A tyrosine stands out on this face of the target, a winged helix DNA-binding protein from Actinomycetota. Lying between a mostly nonpolar groove and a long loop, it offers a binder both a ring to lean on and a hydroxyl for hydrogen bonding.

Target sequence: MAEWSFLTKHAAVLLCIAQDPGARLRDIAAAVDVTERTAHGIVADLAEGGYVVKKREGRRNSYQIQPHLPLHTPVGRERTIGEVLGVLMDGSTKRRSQRRA

Starting minibinder: SNPLFDFDLDALKEPTPAARRLAASIIIHLDIMRRKMPLSPEDEAEVNRKLEAAYRAYDEALEERRQ

Folding the sequences together gives this model.
């Protein structure tokens, strides 16, 4: 049987942050079924890679996607993490209703 | 072959919403792995081939628009 569970925890954590920027490490860990120590390491990897920035909001940290980070794009025009993540958010949560200004 | 990159691209053949999401997931996964660790030349070539396939499917699925 073909299986689609190849997603690394890194990609899963990034999606979790994109869907809930206010998530704490314990929430992230629970969502992707890893320990908090593992989630901390994954978030550190994502921050080091430029995908997220740790922000202090009041008394706790939050994580913000860096939407214009360019991805390695061997074919076609260069894509950014924000536009590619947007496809995943459409498929996993809701339609895109944030485009009103 | 490296198990981090050993996944089935067969699901990308049809431009469905599921294939679009899978392609996006593959793109993100491989981009993170390329930044996280140095890869052997063989693994780099495999990653590039899979990224090409994923981006082509991603672009095709976006054009199909199923909304």
């Amino acid at each position: 049987m073909a299986e689609w569970s190849f997603l690394t925890k890194h990609a899963a954590v990034l999606l979790c942050i994109a869907q809930d920027p206010g998530a704490r490490l314990r929430d992230i860990a629970a969502a992707v079924d890893v320990t908090e120590r593992t989630a901390h390491g994954i978030v550190a990897d994502l921050a080091e890679g430029g995908y997220v920035v740790k922000k202090r909001e009041g008394r706790r940290n939050s994580y913000q996607i860096q939407p214009h980070l360019p991805l390695h794009t061997p074919v076609g025009r260069e894509r950014t993490i924000g536009e590619v993540l947007g496809v995943l958010m459409d498929g996993s949560t809701k339609r895109r209703s944030q485009r009103r200004a | 072959s490296n198990p981090l990159f050993d996944f089935d691209l067969d699901a990308l053949k049809e431009p469905t919403p599921a294939a679009r999401r899978l392609a996006a997931s593959i793109i993100i996964h491989l981009d993170i792995m390329r930044r996280k660790m140095p890869l052997s030349p063989e693994d780099e070539a495999e990653v590039n081939r899979k990224l090409e396939a994923a981006y082509r499917a991603y672009d095709e699925a976006l054009e199909e628009r199923r909304q």

That tyrosine is target Tyr51. The binder's second helix crosses it and the groove, while the third runs along the target's loop toward Val87. All structures and binding effects described here are computed, not measured. Every swap is in the binder, and residues are the binder's unless introduced as the target's. Swaps arrive in groups, so individual explanations are inferences.

## Variant 1

R20Y, L22F and A24M change the second helix, where the original residues touch target Trp4, Phe6, Val87 and Leu88. Y58K replaces a tyrosine that meets target Val84 and Val87 and hydrogen-bonds to the Glu83 backbone.

Predicted binding is far weaker than for the start. No reliable pose emerges, though added bulk and a charge beside nonpolar residues are plausible causes.

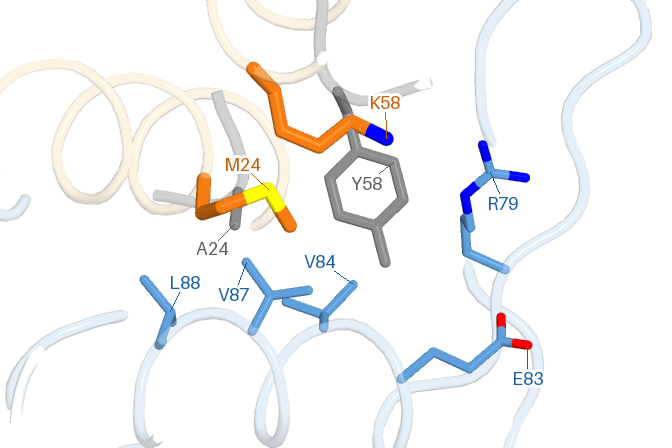
The A24M and Y58K sites near target Val84, Val87 and Leu88, with old side chains gray, new ones orange and target residues blue. The close-ups each come from a single predicted structure, whose polar contacts are dashed; some don't hold up in repeat predictions, and the text doesn't count them.

## Variant 2

A24P alters the contact with target Val87 and Leu88. E52L and Y55T replace residues lying along the target's loop around Pro74, and L62Y changes one with no steady contact.

Predicted affinity falls sharply, again without a trustworthy pose. Proline lacks the amide hydrogen a helix needs, so it may disturb the second helix.

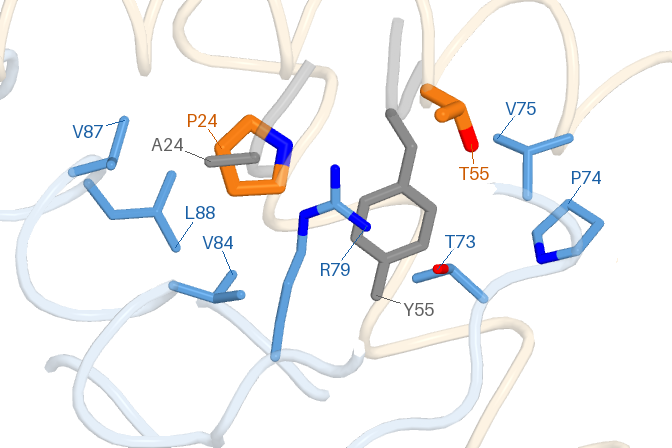
Y55T and A24P, with target Pro74, Arg79, Val87 and Leu88.

## Variant 3

P3A changes a loop residue away from the interface. Y58L removes the ring lying on target Val84 and Val87, along with its hydrogen bond.

Predicted binding is stronger, making this the running best. Leu58 only grazes those valines, but Ala61 now reaches target Val87, and Leu62 reaches target Arg79 and Glu83. The smaller side chain may let the end of the third helix settle closer.

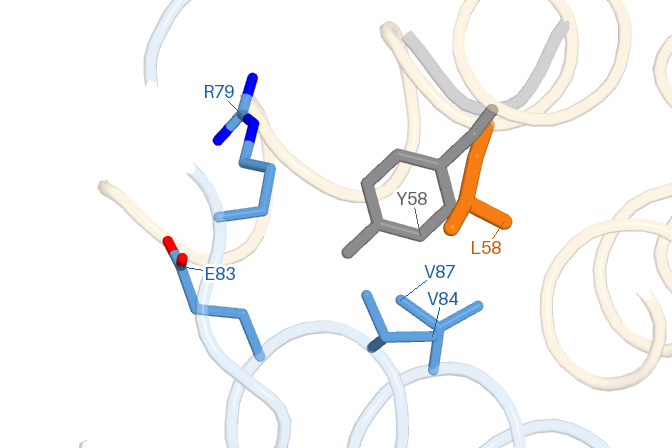
Y58L, with target Arg79, Glu83, Val84 and Val87.

## Variant 4

A24V and A61M enlarge alanines touching target Leu88 and Val87, respectively. K36V replaces the salt-bridge partner of target Asp45, and L22H changes a residue now without steady contact.

The set is predicted to weaken binding. Val24 touches more of the target, but Met61 loses its contact and Val36 cannot pair with a carboxylate, which may outweigh that gain.

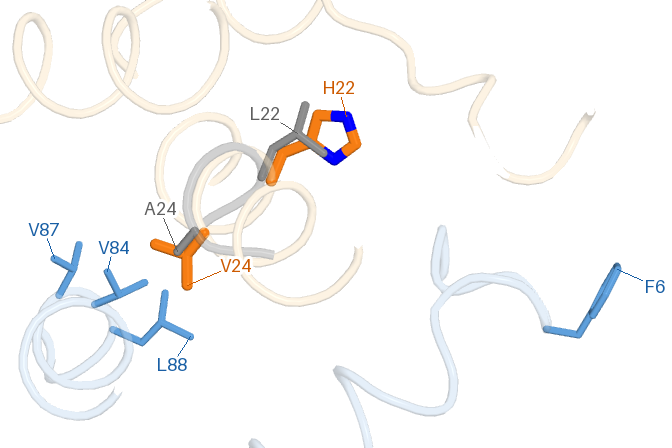
A24V and L22H, with target Phe6, Val84, Val87 and Leu88.

## Variant 5

H29N and R34Y replace residues touching target Thr8 and His72, respectively. L58Y restores the tyrosine, and L62A trims a leucine spanning target Arg79, Glu83 and Val87.

Predicted affinity drops steeply. The pose shifts, Asn29 hydrogen-bonds to the target's backbone and Tyr34 spreads along its loop, but Ala62 holds nothing. The new contacts apparently cannot replace the leucine's packing.

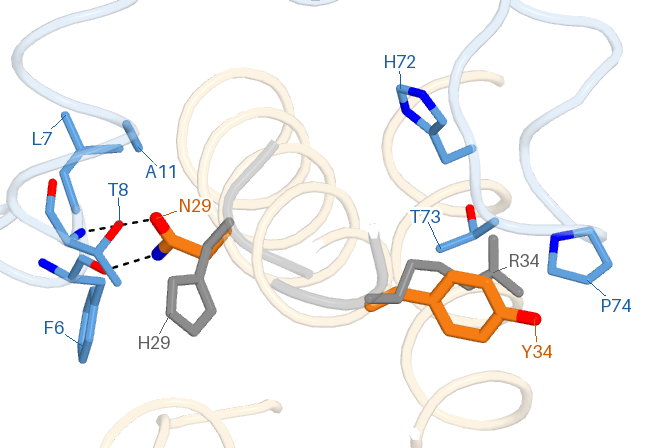
H29N and R34Y, with target Phe6, Thr8, His72 and Pro74.

## Variant 6

L58F enlarges the leucine grazing target Val84 and Val87, and N48D changes a hydrogen-bond partner of target His72. R66E reverses a charge near target Arg77, while L22N changes a noncontacting residue.

Predicted binding is weaker. Asp48 keeps the hydrogen bond and Phe58 meets target Val87, but Leu62 and Glu63 lose target Arg79. A ring at 58 may hold the helix end away.

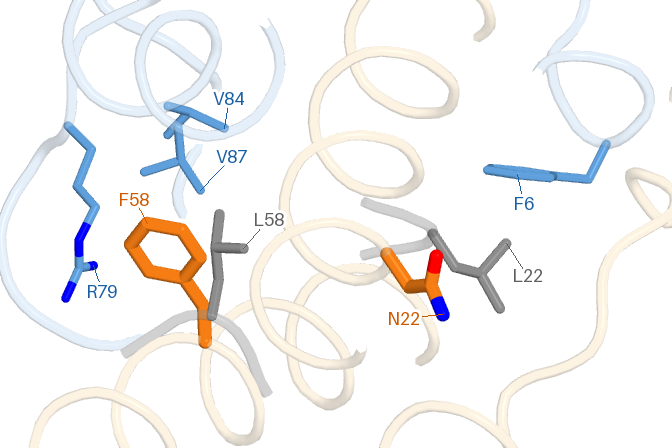
L58F and L22N, with target Phe6, Arg79, Val84 and Val87.

## Variant 7

D31S shortens an aspartate hydrogen-bonded to target Tyr51 and the His72 backbone. E63H and R65K replace salt-bridge partners of target Arg79 and Asp90, respectively, and E52Q neutralizes a residue on target Pro74 and Val75.

These swaps are predicted to be severely damaging. Gln52 keeps its contacts, but both salt bridges vanish and Ser31 merely brushes target Leu71. Losing several polar anchors at once is the likely cost.

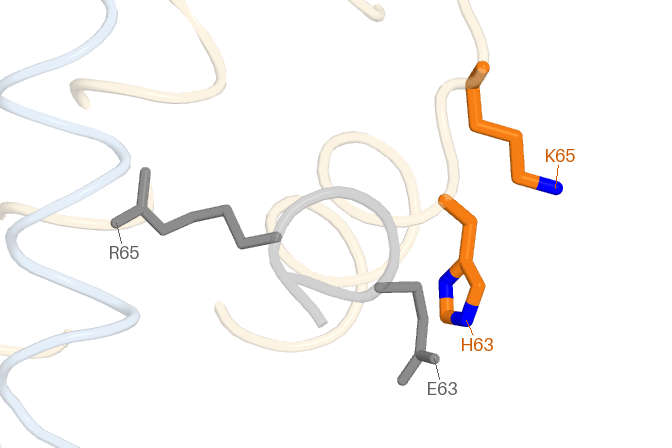
R65K and E63H, with the old binder laid onto the new pose and no target residue close enough to draw.

## Variant 8

H29Y changes the ring beside target Thr8, and Y55L replaces one against target Thr73, Pro74 and Arg79. I26V and K50Y alter residues without steady contacts.

Predicted affinity rises, and all four swaps join the running best. In a shifted pose, Tyr29 adds target His10 and Leu55 meets target Val75 and Arg79. A longer ring at 29 and a compact nonpolar group at 55 may fit these surfaces better.

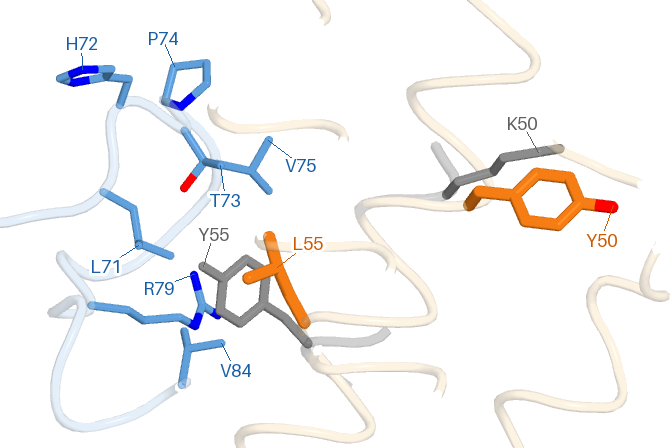
Y55L and K50Y, with target Thr73, Pro74, Val75 and Arg79.

## Variant 9

E14A lies in a loop, and D43E, V47I and N48D lie in the third helix. None of these positions steadily touches the target in the running best.

The combination is predicted to be advantageous and is carried forward. The new residues make no steady contacts either, although Ile27 gains target Leu71 and Leu62 gains target Arg79. Any benefit seems indirect, and the contacts do not reveal its source.

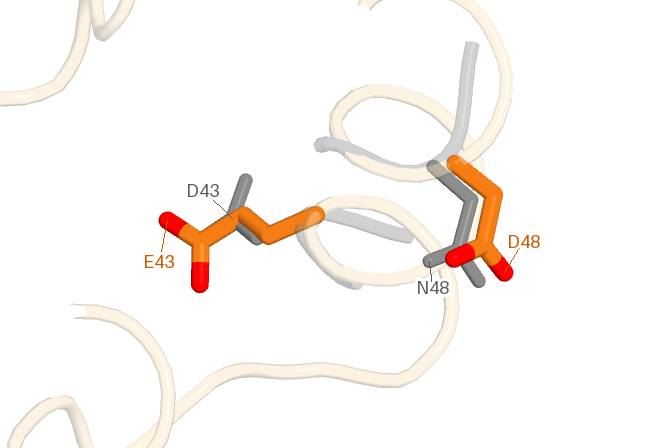
N48D and D43E, with no target residue near enough to draw.

## Variant 10

Y29H replaces the ring on target Leu7 and His10, and L55F enlarges the leucine on target Val75 and Gly76. A3P and L4I change noncontacting loop residues.

Predicted affinity falls. His29 touches only target Thr8, and although Phe55 reaches target Leu71, Ile27 loses it. This fits a preference for tyrosine at 29 and leucine at 55, without separating the two.

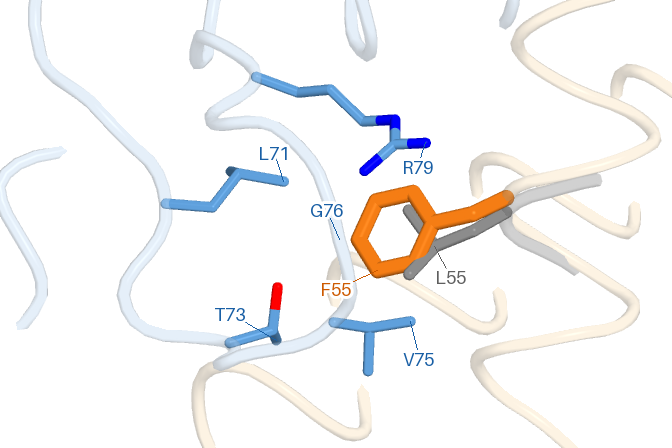
L55F, with target Leu71, Val75, Gly76 and Arg79.

## Variant 11

L62S replaces the leucine across target Arg79, Glu83 and Val87, and R65N the arginine paired with target Asp90. I27L reshapes a contact with target Leu71 and Val84, while D6E lengthens a residue grazing target Phe6.

Predicted binding is much weaker, and the pose moves. Leu27 keeps both partners, but Ser62 and Asn65 keep none of theirs, suggesting that this helix end needs longer side chains.

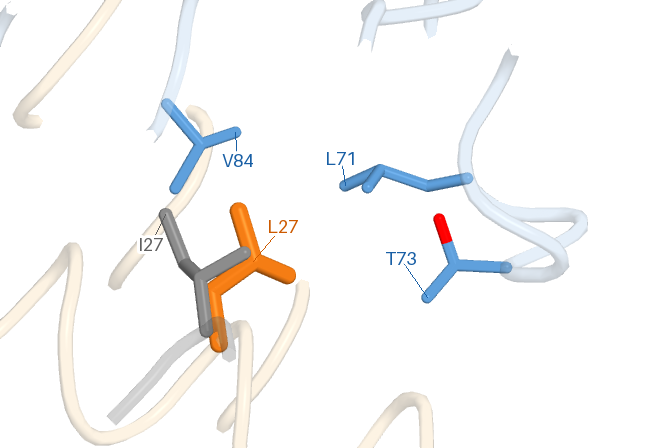
I27L, with target Leu71, Thr73 and Val84.

## Variant 12

A24P changes the alanine on target Leu88, and L55K puts a charge where leucine meets target Val75 and Gly76.

The pair is predicted to weaken binding greatly. Lys55 hydrogen-bonds to the target's loop and Pro24 adds target Val87, yet Ile27, Tyr29 and Asp31 each lose a contact. As in variant 2, proline may distort their helix.

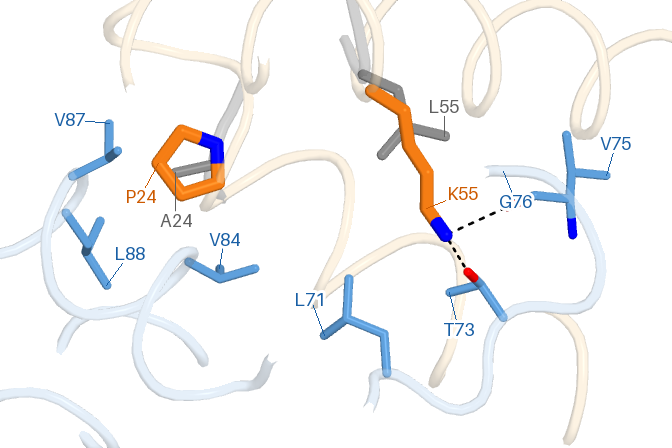
L55K and A24P, with target Thr73, Val75, Val87 and Leu88.

## Variant 13

R20M replaces an arginine that just brushes target Val87, and Y29V removes the ring on target Leu7 and His10.

Predicted affinity plunges, and no dependable pose is found. Valine is short and forms helices poorly, making it the likelier cause, though R20M may contribute.

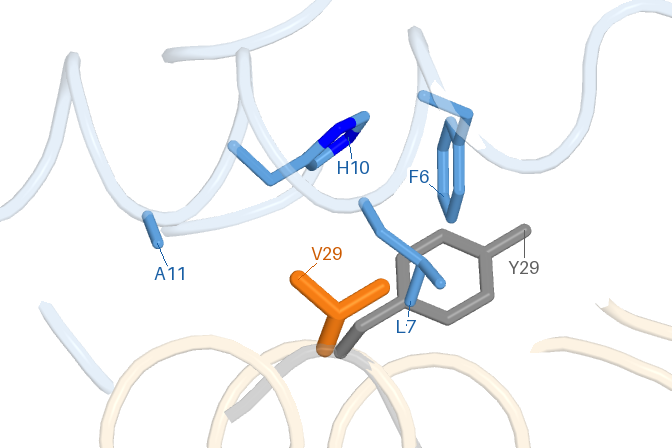
Y29V, with target Phe6, Leu7, His10 and Ala11.

## Variant 14

V26I, Y29H, L55Y and L58Y restore four starting residues. Val26 has no steady contact, Tyr29 meets target Leu7 and His10, and the leucines cover target Val75, Gly76, Arg79, Val84 and Val87.

Predicted binding is far weaker. Both new tyrosines find contacts, but the pose shifts, His29 makes only glancing contact and Ile28 leaves target Ala11 and Tyr51. Bulk on the third helix may unseat the second.

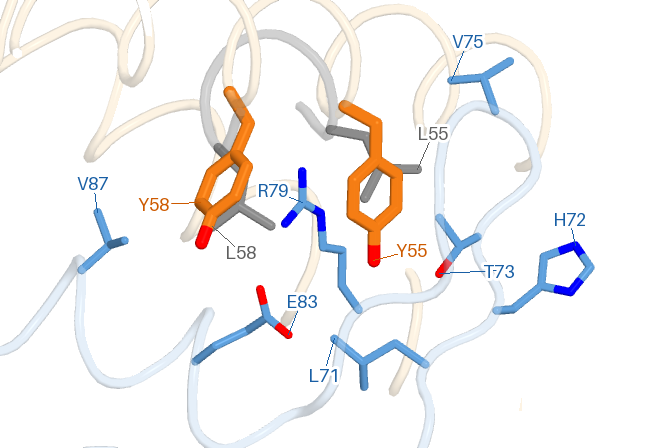
L55Y and L58Y, with target Thr73, Val75, Arg79 and Val87.

## Variant 15

I32V shortens a residue against target Asp45, Leu46 and Tyr51. L58P, L62A and R65Y replace the row facing the target from Arg79 to Asp90.

The changes are predicted to be highly damaging. In a shifted pose, Val32 trades target Leu46 for His10, and the other three lose all steady contact. Proline probably disrupts the helix while alanine removes packing surface.

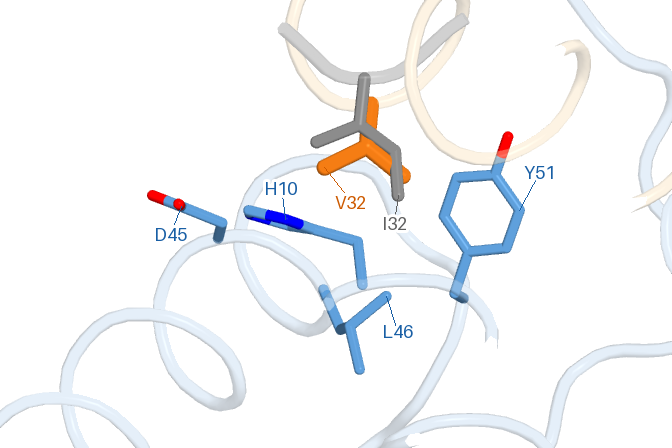
I32V, with target His10, Asp45, Leu46 and Tyr51.

## Variant 16

M33Q replaces a methionine on target His10 and Asp45. R66E reverses a positive charge near target Arg79.

Predicted affinity falls a long way. Gln33 hardly reaches target His10, Tyr29 loses it, and Glu66 forms no salt bridge. Methionine's nonpolar packing may matter, but R66E also appears in variant 6 and could share responsibility.

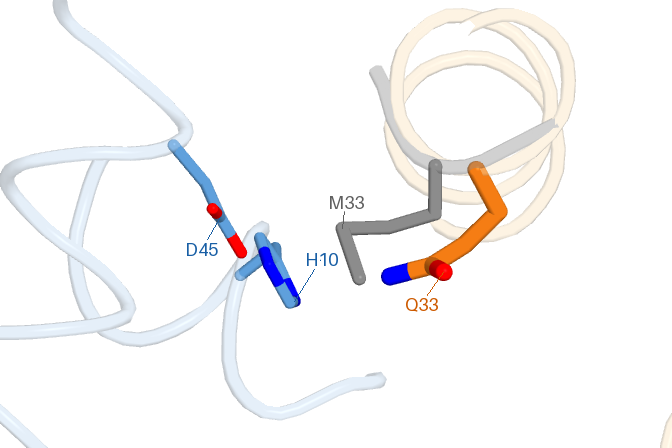
M33Q, with target His10 and Asp45.

## Variant 17

R21M removes a hydrogen bond to the backbone of target Gly91, and R35K changes a contact with target His72. L58Q and A61G alter two nonpolar residues on target Val87.

Predicted binding weakens markedly, with a shifted pose. Met21 packs broadly around target Trp4 and Leu88, Lys35 moves to target Gly49, and Gln58 hydrogen-bonds to target Arg79. However, Gly61 loses contact and Asp31 loosens its hold on the target's loop, perhaps the greater cost.

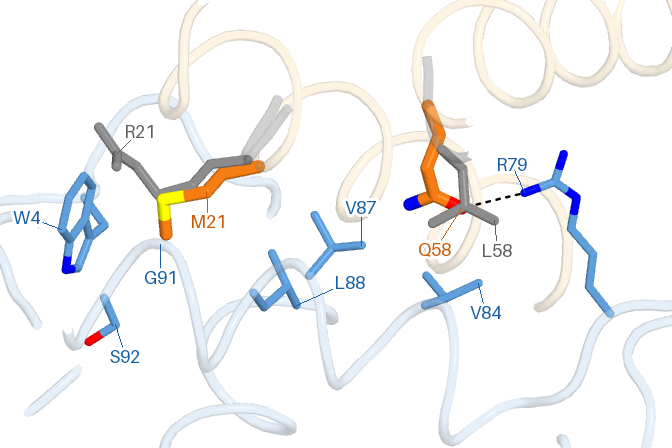
R21M and L58Q, with target Trp4, Arg79, Val87 and Leu88.

## Variant 18

D31H replaces the aspartate bonded to target Tyr51 and the His72 and Thr73 backbone. L51I reshapes a contact with target Thr73 and Val75, R65Y replaces the partner of target Asp90, and R66K keeps a positive charge near target Arg79.

Predicted affinity is far lower. His31 retains only the bond to target His72, Ile51 grazes target Pro74, and Tyr65 meets target Gly91 without a salt bridge. As in variant 7, losing Asp31 and Arg65 together seems costly.

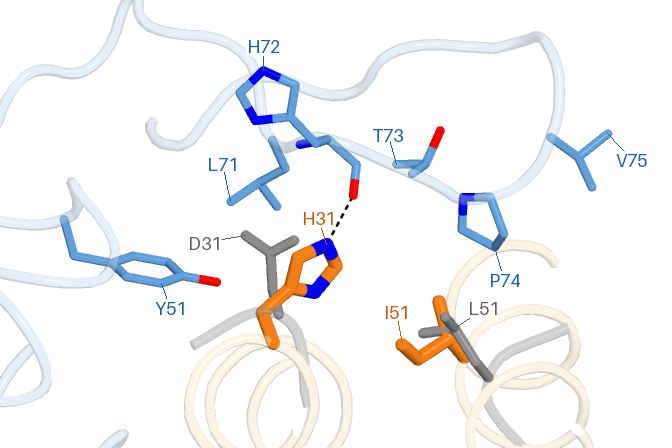
D31H and L51I, with target Tyr51, His72, Thr73 and Val75.

## What the target wants

The best design overall is variant 9, which includes the swaps from variants 3 and 8. Its predicted binding is far stronger than the start's, and its interface is confidently modelled.

Final sequence: SNALFDFDLDALKAPTPAARRLAASVIIYLDIMRRKMPLSPEEEAEIDRYLEAALRALDEALEERRQ

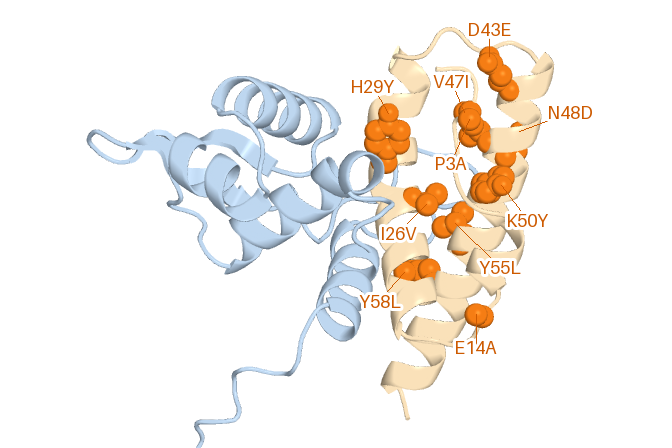
The final complex, with the target pale blue, the binder pale orange and side chains that differ from the start as orange spheres.

On the second helix, the predictions favor nonpolar Ile27, Ile28 and Ile32 in the groove around target Tyr51 and Val84, with Tyr29 and Met33 against target His10. Asp31 supplies a compact hydrogen-bond acceptor for target Tyr51 and the loop backbone.

On the third helix, they favor leucines at 51 and 55 against target Val75, and at 58 and 62 between target Arg79 and Val87. Salt bridges line the edges: Lys36 with target Asp45 and Glu48, Asp59 with target Arg79, and Arg65 with target Asp90.

Although no swap is tested alone, the predictions argue against prolines within these helices, rings at 55 or 58, short side chains at 62, and replacing Asp31 or Arg65. They favor keeping both helices seated over adding contacts at any single position.